# Mutating a helical minibinder against CheX

The starting design is a 69-residue minibinder that lays two helices against a mostly helical surface of the chemotaxis protein CheX from Metabacillus.

Target sequence: MSATDLKIVTTIQEAMMNSIKQIIPLQTVKVDSKTGSKEITLNFAVLVGLTGEIKGKILYKGEVSLFSSVGNIMFGMEIEGDMLKSFAGELGNMISGGFCTNVSANGMTVDITSPTILDGNSTISGFKEAVELDVLFQNNETLNIAVMID

Starting binder sequence: SIREILRKIYQERLEEFKEIMKEVREELGKNGGDYDEETEEEIIKDVFYFLLPAMRELFRFILSLLANQ

A model of the two together, with the target as the first chain:
Amino acid sequence: MSATDLKIVTTIQEAMMNSIKQIIPLQTVKVDSKTGSKEITLNFAVLVGLTGEIKGKILYKGEVSLFSSVGNIMFGMEIEGDMLKSFAGELGNMISGGFCTNVSANGMTVDITSPTILDGNSTISGFKEAVELDVLFQNNETLNIAVMID
Amino acid sequence: SIREILRKIYQERLEEFKEIMKEVREELGKNGGDYDEETEEEIIKDVFYFLLPAMRELFRFILSLLANQ
């Protein structure tokens, strides 16, 4: 991996983490990162399309309890079912918007598409590169993010 | 800094969304309830579905201000 490729990966990681920390009202405890995955499996996730100078998808994978916990902090109530899916979609939209803003500060223009909820055992493949982050929050919930680049 | 001011605004507005949901639930409980439980849940759901896109639009507005830096 060239020095330029490492710089792009680092930019993506920092832009994503800055957005997560701004939007999700939970303290991050640990962040792990990796690249090189060829496929990603999930049970529940939010998928957001990425267009412009970076083309691909962003996947926000987590247990239902993660999204319910964030929603509970923001709205002071238990959120489940279709309400939870709608909340998760908007949360993914907000984080992705913040990511695009942060990446644009590094000279790349990107935009996002409407979120799609993935509910059920699924495998995503066909991307050329994936930059992944595993974020552990103070409540022991995790969010797994994959920025999948075409 | 402008970024600090915008972050503070975001946090304050999130607290307002939480307070609105709390006030709605308290109001539904006050007068012995003019509504049955199913109707109360529908009112709460309607307010939630109104507030959720408002939260998104608030953040999009904040992002547009930051992008013009």

The binder's second helix supplies most of the interface. Its Phe48, Leu52 and Met55 gather around the target's Phe75, its Arg56 forms a salt bridge with target Glu90, and its Phe59 lies against target Gln22, Ile23 and Met94. The first helix adds contacts through Tyr10, Lys18 and Met21.

All structures and outcomes here are computed, not measured: each effect on binding reflects how a structure prediction model rates the interface. Every trial applies its mutations to the running best binder, initially the starting design.

## Trial 1: L14Q and F59A

The binder's Leu14 only grazes target Met74, while Phe59 sits against target Gln22, Ile23 and Met94. With L14Q and F59A, the design comes out ahead in the prediction and becomes the running best.

Gln14 still grazes Met74, and Ala59 keeps only Met94. Binder Leu63 now reaches target Ile23 and binder Ala67 meets target Thr101, although binder Met55 loses target Phe87. Removing the ring may let the helix end settle closer, but neither mutation is tested alone.

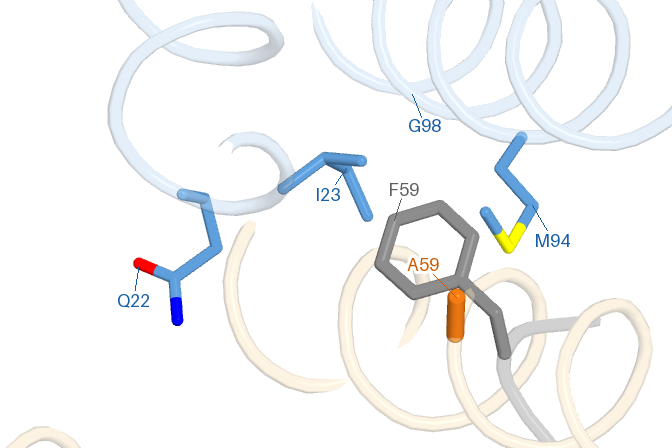
F59A beside target Gln22, Ile23, Met94 and Gly98, with the old side chain gray, the new one orange and target residues blue. Throughout, dashed lines are the polar contacts of just the one model drawn; some don't hold up in repeat predictions, and the text doesn't count them.

## Trial 2: F48M and M55I

Binder Phe48 rests on target Phe75, Ile79 and Met83, and binder Met55 on target Met74 and Phe75. Combining F48M with M55I scores far below the running best.

The model cannot place this binder reliably. Trading a flat ring for a flexible chain, and a flexible chain for a branched one, may spoil the fit around target Phe75.

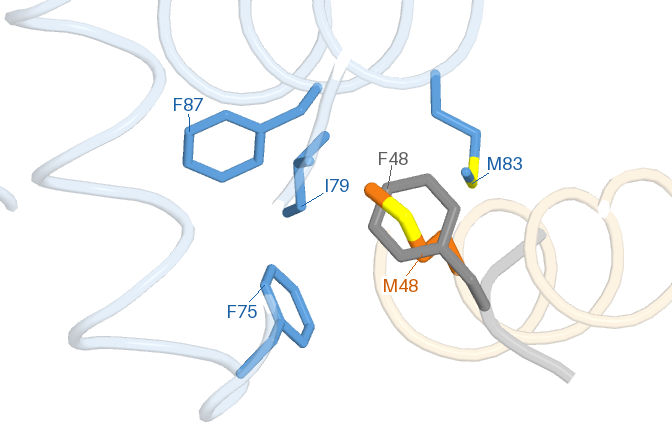
F48M with target Phe75, Ile79, Met83 and Phe87.

## Trial 3: F48L and L52F

F48L and L52F swap two binder side chains: the ring touching target Phe75, Ile79 and Met83, and the leucine touching target Phe75, Ser86, Phe87 and Glu90. The variant badly underperforms in silico.

No dependable binding arrangement emerges. The composition is unchanged, which suggests that this surface needs particular shapes in particular places.

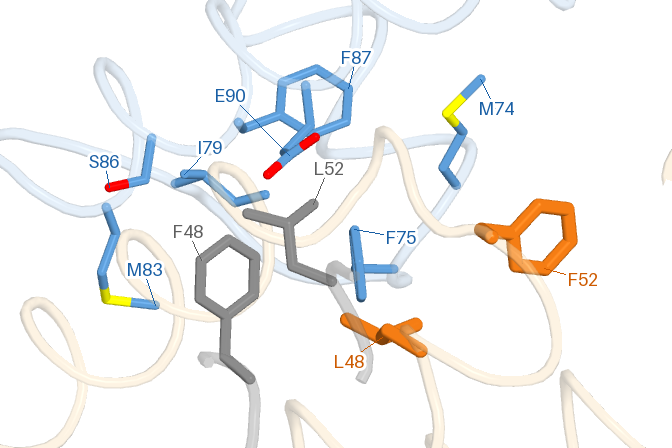
F48L and L52F, overlaid on the earlier pose, with target Phe75, Met83, Phe87 and Glu90.

## Trial 4: F48M and R56N

F48M again replaces the ring beside target Phe75, while R56N replaces the arginine that touches target Asn93 and Met94 and pairs with Glu90. The modelled interface deteriorates sharply.

Met48 keeps the ring's partners, and Asn56 hydrogen-bonds to Glu90, but the salt bridge is gone and the binder shifts. Its first helix gains contacts, while Leu52 loses target Phe75 and Ser86 and Met55 loses target Met74. A short, neutral amide may be a poor substitute for arginine, though Met48 could also contribute.

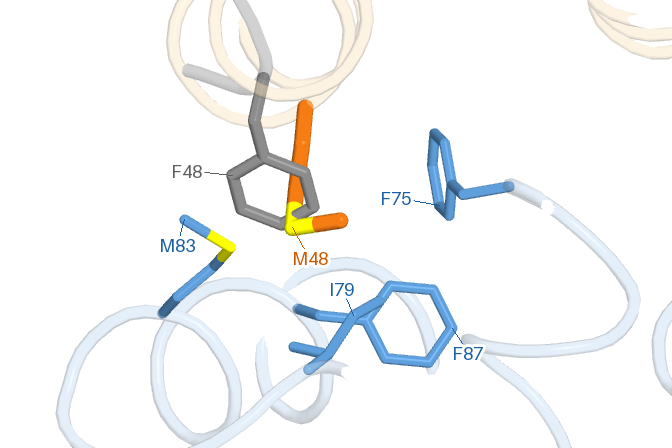
F48M among target Phe75, Ile79, Met83 and Phe87.

## Trial 5: L52R and R60K

Binder Leu52 nestles against target Phe75, Ser86, Phe87 and Glu90, and binder Arg60 hydrogen-bonds to target Asn93 and touches Gly97. The L52R and R60K variant is far inferior by the score.

Its position on the target is uncertain. Even with Glu90 nearby, a long, charged side chain probably fits poorly beside the target's phenylalanines.

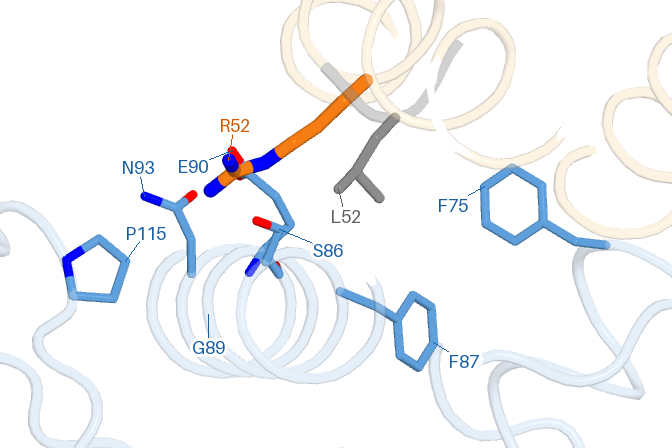
L52R, overlaid on the earlier pose, with target Phe75, Ser86, Phe87 and Glu90.

## Trial 6: M55Y and R56Y

M55Y replaces the methionine lying on target Met74 and Phe75, and R56Y replaces the partner of target Glu90. Together they come out far behind in the prediction.

Tyr55 keeps both neighbors. Tyr56 touches target Asn93 and Met94 but not Glu90, and binder Arg60 loses its hydrogen bond to Asn93. As in trial 4, the missing salt bridge is a plausible cause, though the added bulk may also matter.

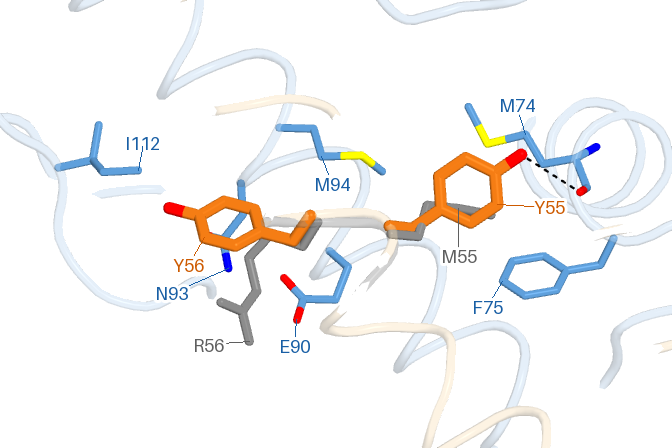
M55Y and R56Y with target Met74, Phe75, Glu90, Asn93 and Met94.

## Trial 7: K18I and L52M

Binder Lys18 hydrogen-bonds to the backbone of target Ile73 and lies along Phe75 and Gly76, while binder Leu52 also meets Phe75. With K18I and L52M, the design scores far below the running best.

The prediction finds no convincing placement. Isoleucine cannot make lysine's side-chain hydrogen bond, and methionine lacks leucine's branched shape; either difference could be responsible.

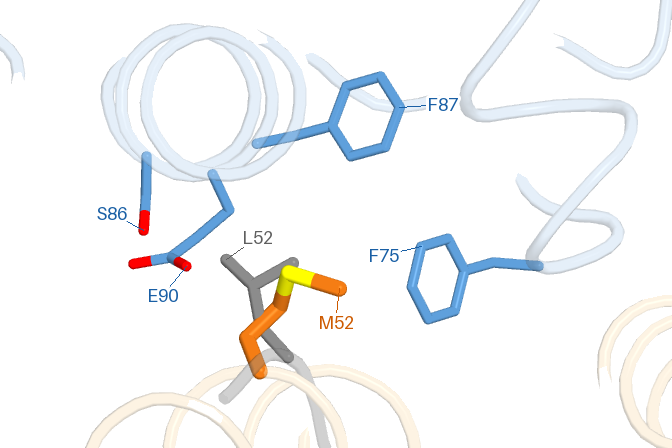
L52M with target Phe75, Ser86, Phe87 and Glu90.

## Trial 8: F17H and L51F

The binder's Phe17 and Leu51 only brush target Met74 and Phe75, respectively. F17H with L51F underperforms in silico by a wide margin.

Both new residues stay marginal to the interface, and binder Lys18 even gains target Met74. The contacts do not explain the drop; disturbed packing within the binder is one possibility.

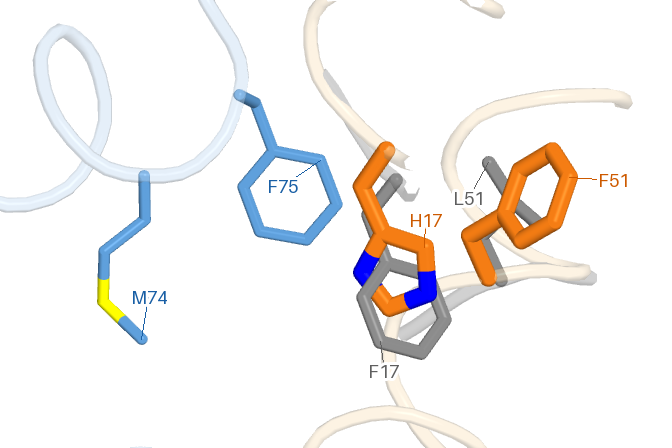
F17H and L51F near target Met74 and Phe75.

## Trial 9: I44V and F48K

I44V shortens the side chain touching target Met77, and F48K replaces the ring on target Phe75, Ile79 and Met83. This pair lands far behind in the prediction.

The model settles on no trustworthy arrangement. Placing a charge in a hydrophobic patch seems the likelier problem, although the smaller valine may add to it.

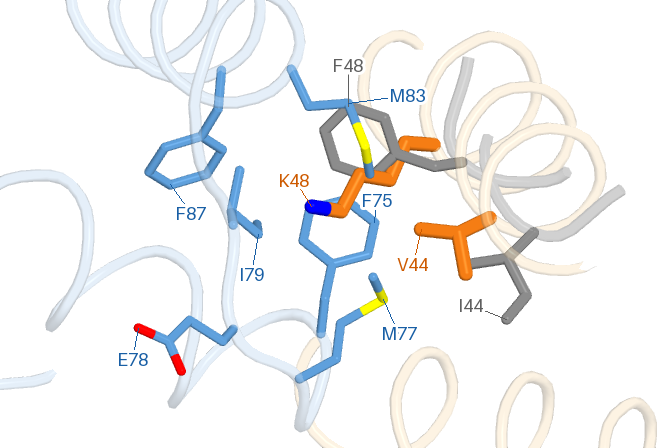
I44V and F48K, overlaid on the earlier pose, with target Phe75, Met77, Ile79 and Met83.

## Trial 10: Q14E and L52A

Binder Gln14 skims target Met74, whereas binder Leu52 fills the space by target Phe75, Ser86, Phe87 and Glu90. After Q14E and L52A, the modelled interface deteriorates severely.

The binder's placement is again unresolved. Alanine probably leaves a gap, and the new charge at position 14 could be an additional cost.

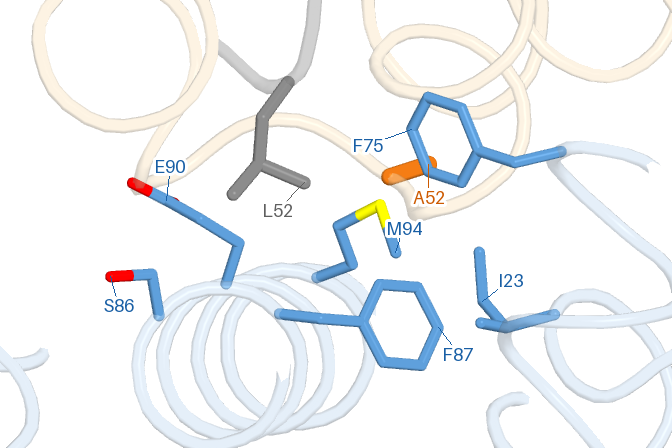
L52A, overlaid on the earlier pose, with target Phe75, Ser86, Phe87 and Glu90.

## Trial 11: Q14L and R25K

Q14L restores the original leucine near target Met74, and R25K replaces an arginine that hydrogen-bonds to the backbone of target Gly76. The variant scores about level with the running best, which stays in place.

Leu14 makes only glancing contact, and Lys25 leans on target Met77 without the hydrogen bond. This hints that F59A mattered more in trial 1, though R25K clouds the comparison.

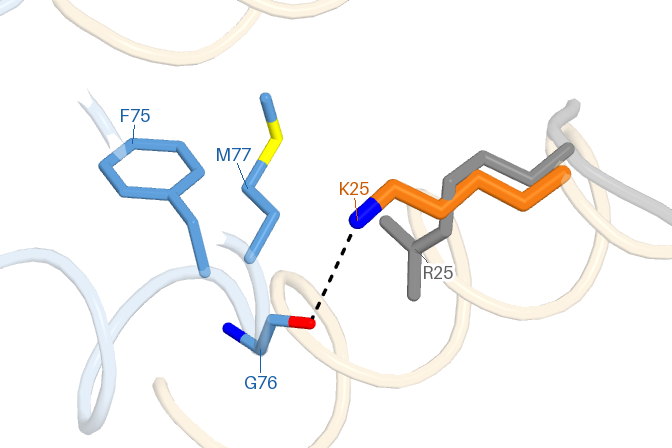
R25K with target Phe75, Gly76 and Met77.

## Trial 12: K18R and Y49F

The binder's Lys18 and Tyr49 hydrogen-bond to the target backbone at Ile73 and Met83, respectively. K18R with Y49F leaves the prediction essentially unchanged, and neither is kept.

Arg18 reproduces lysine's contacts. Phe49 loses the hydrogen bond but lies against target Asp82, Met83 and Ser86, so the hydroxyl appears dispensable.

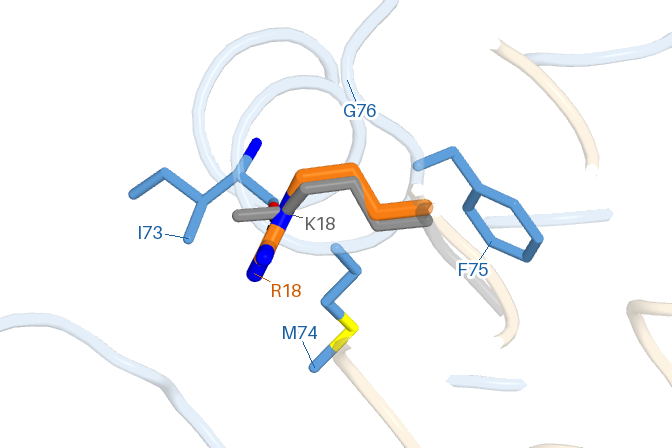
K18R with target Ile73, Met74, Phe75 and Gly76.

## Trial 13: M21I and L63D

Binder Met21 touches target Phe75 and Met77, and binder Leu63 touches target Gln22, Ile23 and Gly98. The design carrying M21I and L63D outperforms the running best in silico and takes its place.

Ile21 keeps Met77, while Asp63 hydrogen-bonds to the backbone of Gly98 and meets target Thr101. Binder Arg7 gains target Gln22 and binder Phe48 gains Met77, while binder Arg60 and Ala67 lose target Gly97 and Thr101, respectively. A short polar group may suit this edge, where glycines leave the target backbone accessible, but the two mutations' effects cannot be separated.

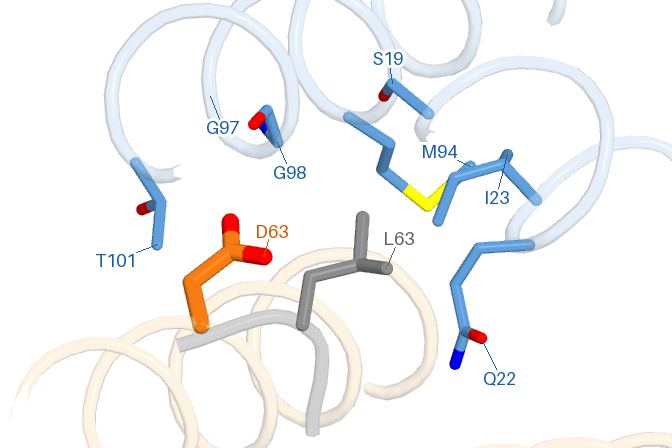
L63D with target Gln22, Ile23, Gly97, Gly98 and Thr101.

## Trial 14: Y10F and L58V

Binder Tyr10 rests on target Ile23 and hydrogen-bonds to its backbone, while binder Leu58 makes no consistent contact with CheX. With Y10F and L58V the modelled interface improves, giving a new running best.

Phe10 stays against Ile23, and binder Gln14 takes over the backbone hydrogen bond. Losing the hydroxyl may make room for that glutamine. Val58 remains off the interface but could contribute through the binder's own packing.

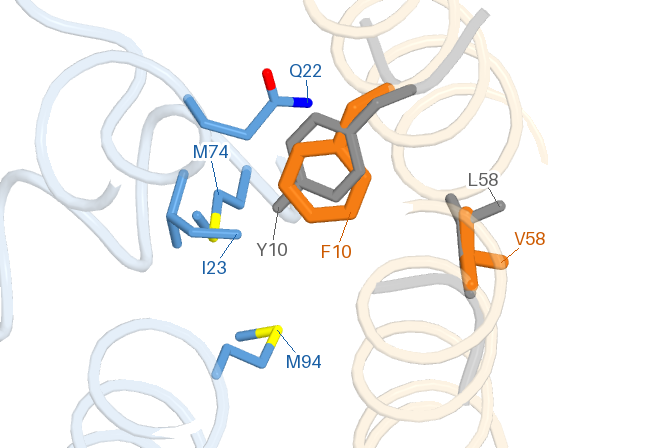
Y10F and L58V with target Gln22, Ile23, Met74 and Met94.

## Trial 15: R7G and F48H

Binder Arg7 hydrogen-bonds to the backbone of target Lys21 and touches Gln22, while binder Phe48 covers target Phe75, Met77, Ile79 and Met83. R7G with F48H proves far inferior by the score.

The model offers no credible docked structure. Histidine is a smaller, more polar ring for a greasy patch, and glycine both removes a side chain and tends to loosen helices.

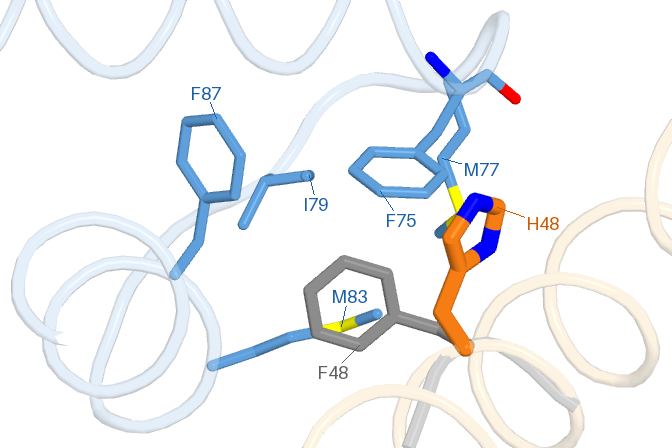
F48H with target Phe75, Met77, Ile79, Met83 and Phe87.

## Trial 16: K18R and K45E

K18R changes the lysine bonded to the backbone of target Ile73, and K45E reverses the charge of a residue lying on target Met83. The prediction is about even, so the running best stands.

Both new side chains keep the old contacts, although binder Gln14 loses its hydrogen bond and binder Ile21 loses target Phe75. Position 45 probably touches Met83 through its carbon chain, making its charge less important.

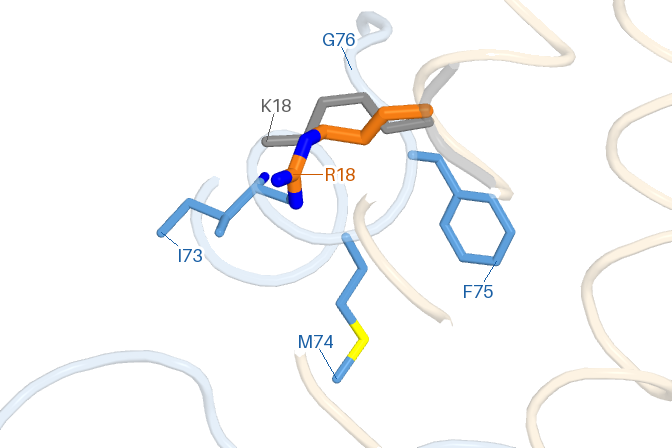
K18R beside target Ile73, Met74, Phe75 and Gly76.

## Trial 17: K18R and D34F

K18R, at the residue bonded to target Ile73, now accompanies D34F, in a binder loop with no lasting target contact. The variant roughly ties in silico and is not carried forward.

Arg18 again stands in for lysine, and Phe34 finds no steady partner on CheX. Binder Phe17 gains target Phe75 while binder Gln14 loses its hydrogen bond, changes that may offset each other.

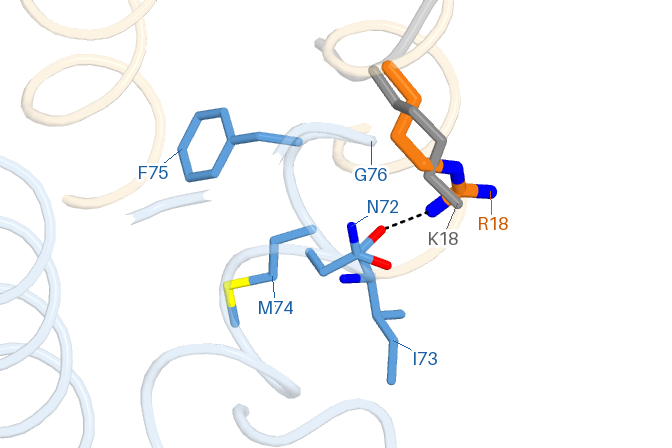
K18R with target Asn72, Ile73, Met74, Phe75 and Gly76.

## The final design

The overall best is the design from trial 14, carrying Y10F, L14Q, M21I, L58V, F59A and L63D. It scores far above the starting design, and its interface is predicted with confidence.

Final binder sequence: SIREILRKIFQERQEEFKEIIKEVREELGKNGGDYDEETEEEIIKDVFYFLLPAMREVARFIDSLLANQ

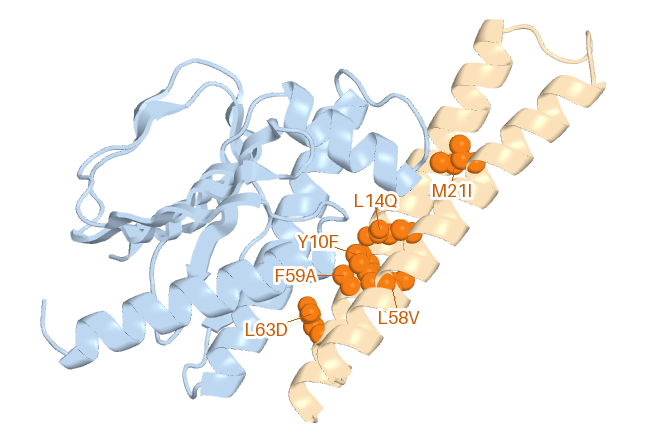
The final complex, with the target pale blue, the binder pale orange and the side chains that differ from the start as orange spheres.

## What CheX wants from a binder

The predictions favor a closely fitted hydrophobic center around target Phe75: on the binder, phenylalanine at 48, leucine at 52 and methionine at 55. Beside it, they favor binder Arg56, paired with target Glu90. Every variant altering one of these positions scores far worse, even with conservative substitutions, though each also carries a second mutation.

Toward the edges, the favored designs reach the target backbone with polar side chains. Binder position 18 accepts lysine or arginine for target Ile73, while binder Gln14 bonds to Ile23 and Asp63 to Gly98. A small Ala59 by target Met94, a nonpolar Phe10 on Ile23 and Ile21 on Met77 also belong to the favored combination. Binder positions 25, 34, 45 and 49 appear tolerant of the changes tried.

The predictions argue against placing charge in the hydrophobic center, reshaping its side chains or giving up the salt bridge. They also suggest caution at binder positions 17 and 51, where a paired change is costly despite little direct contact with CheX.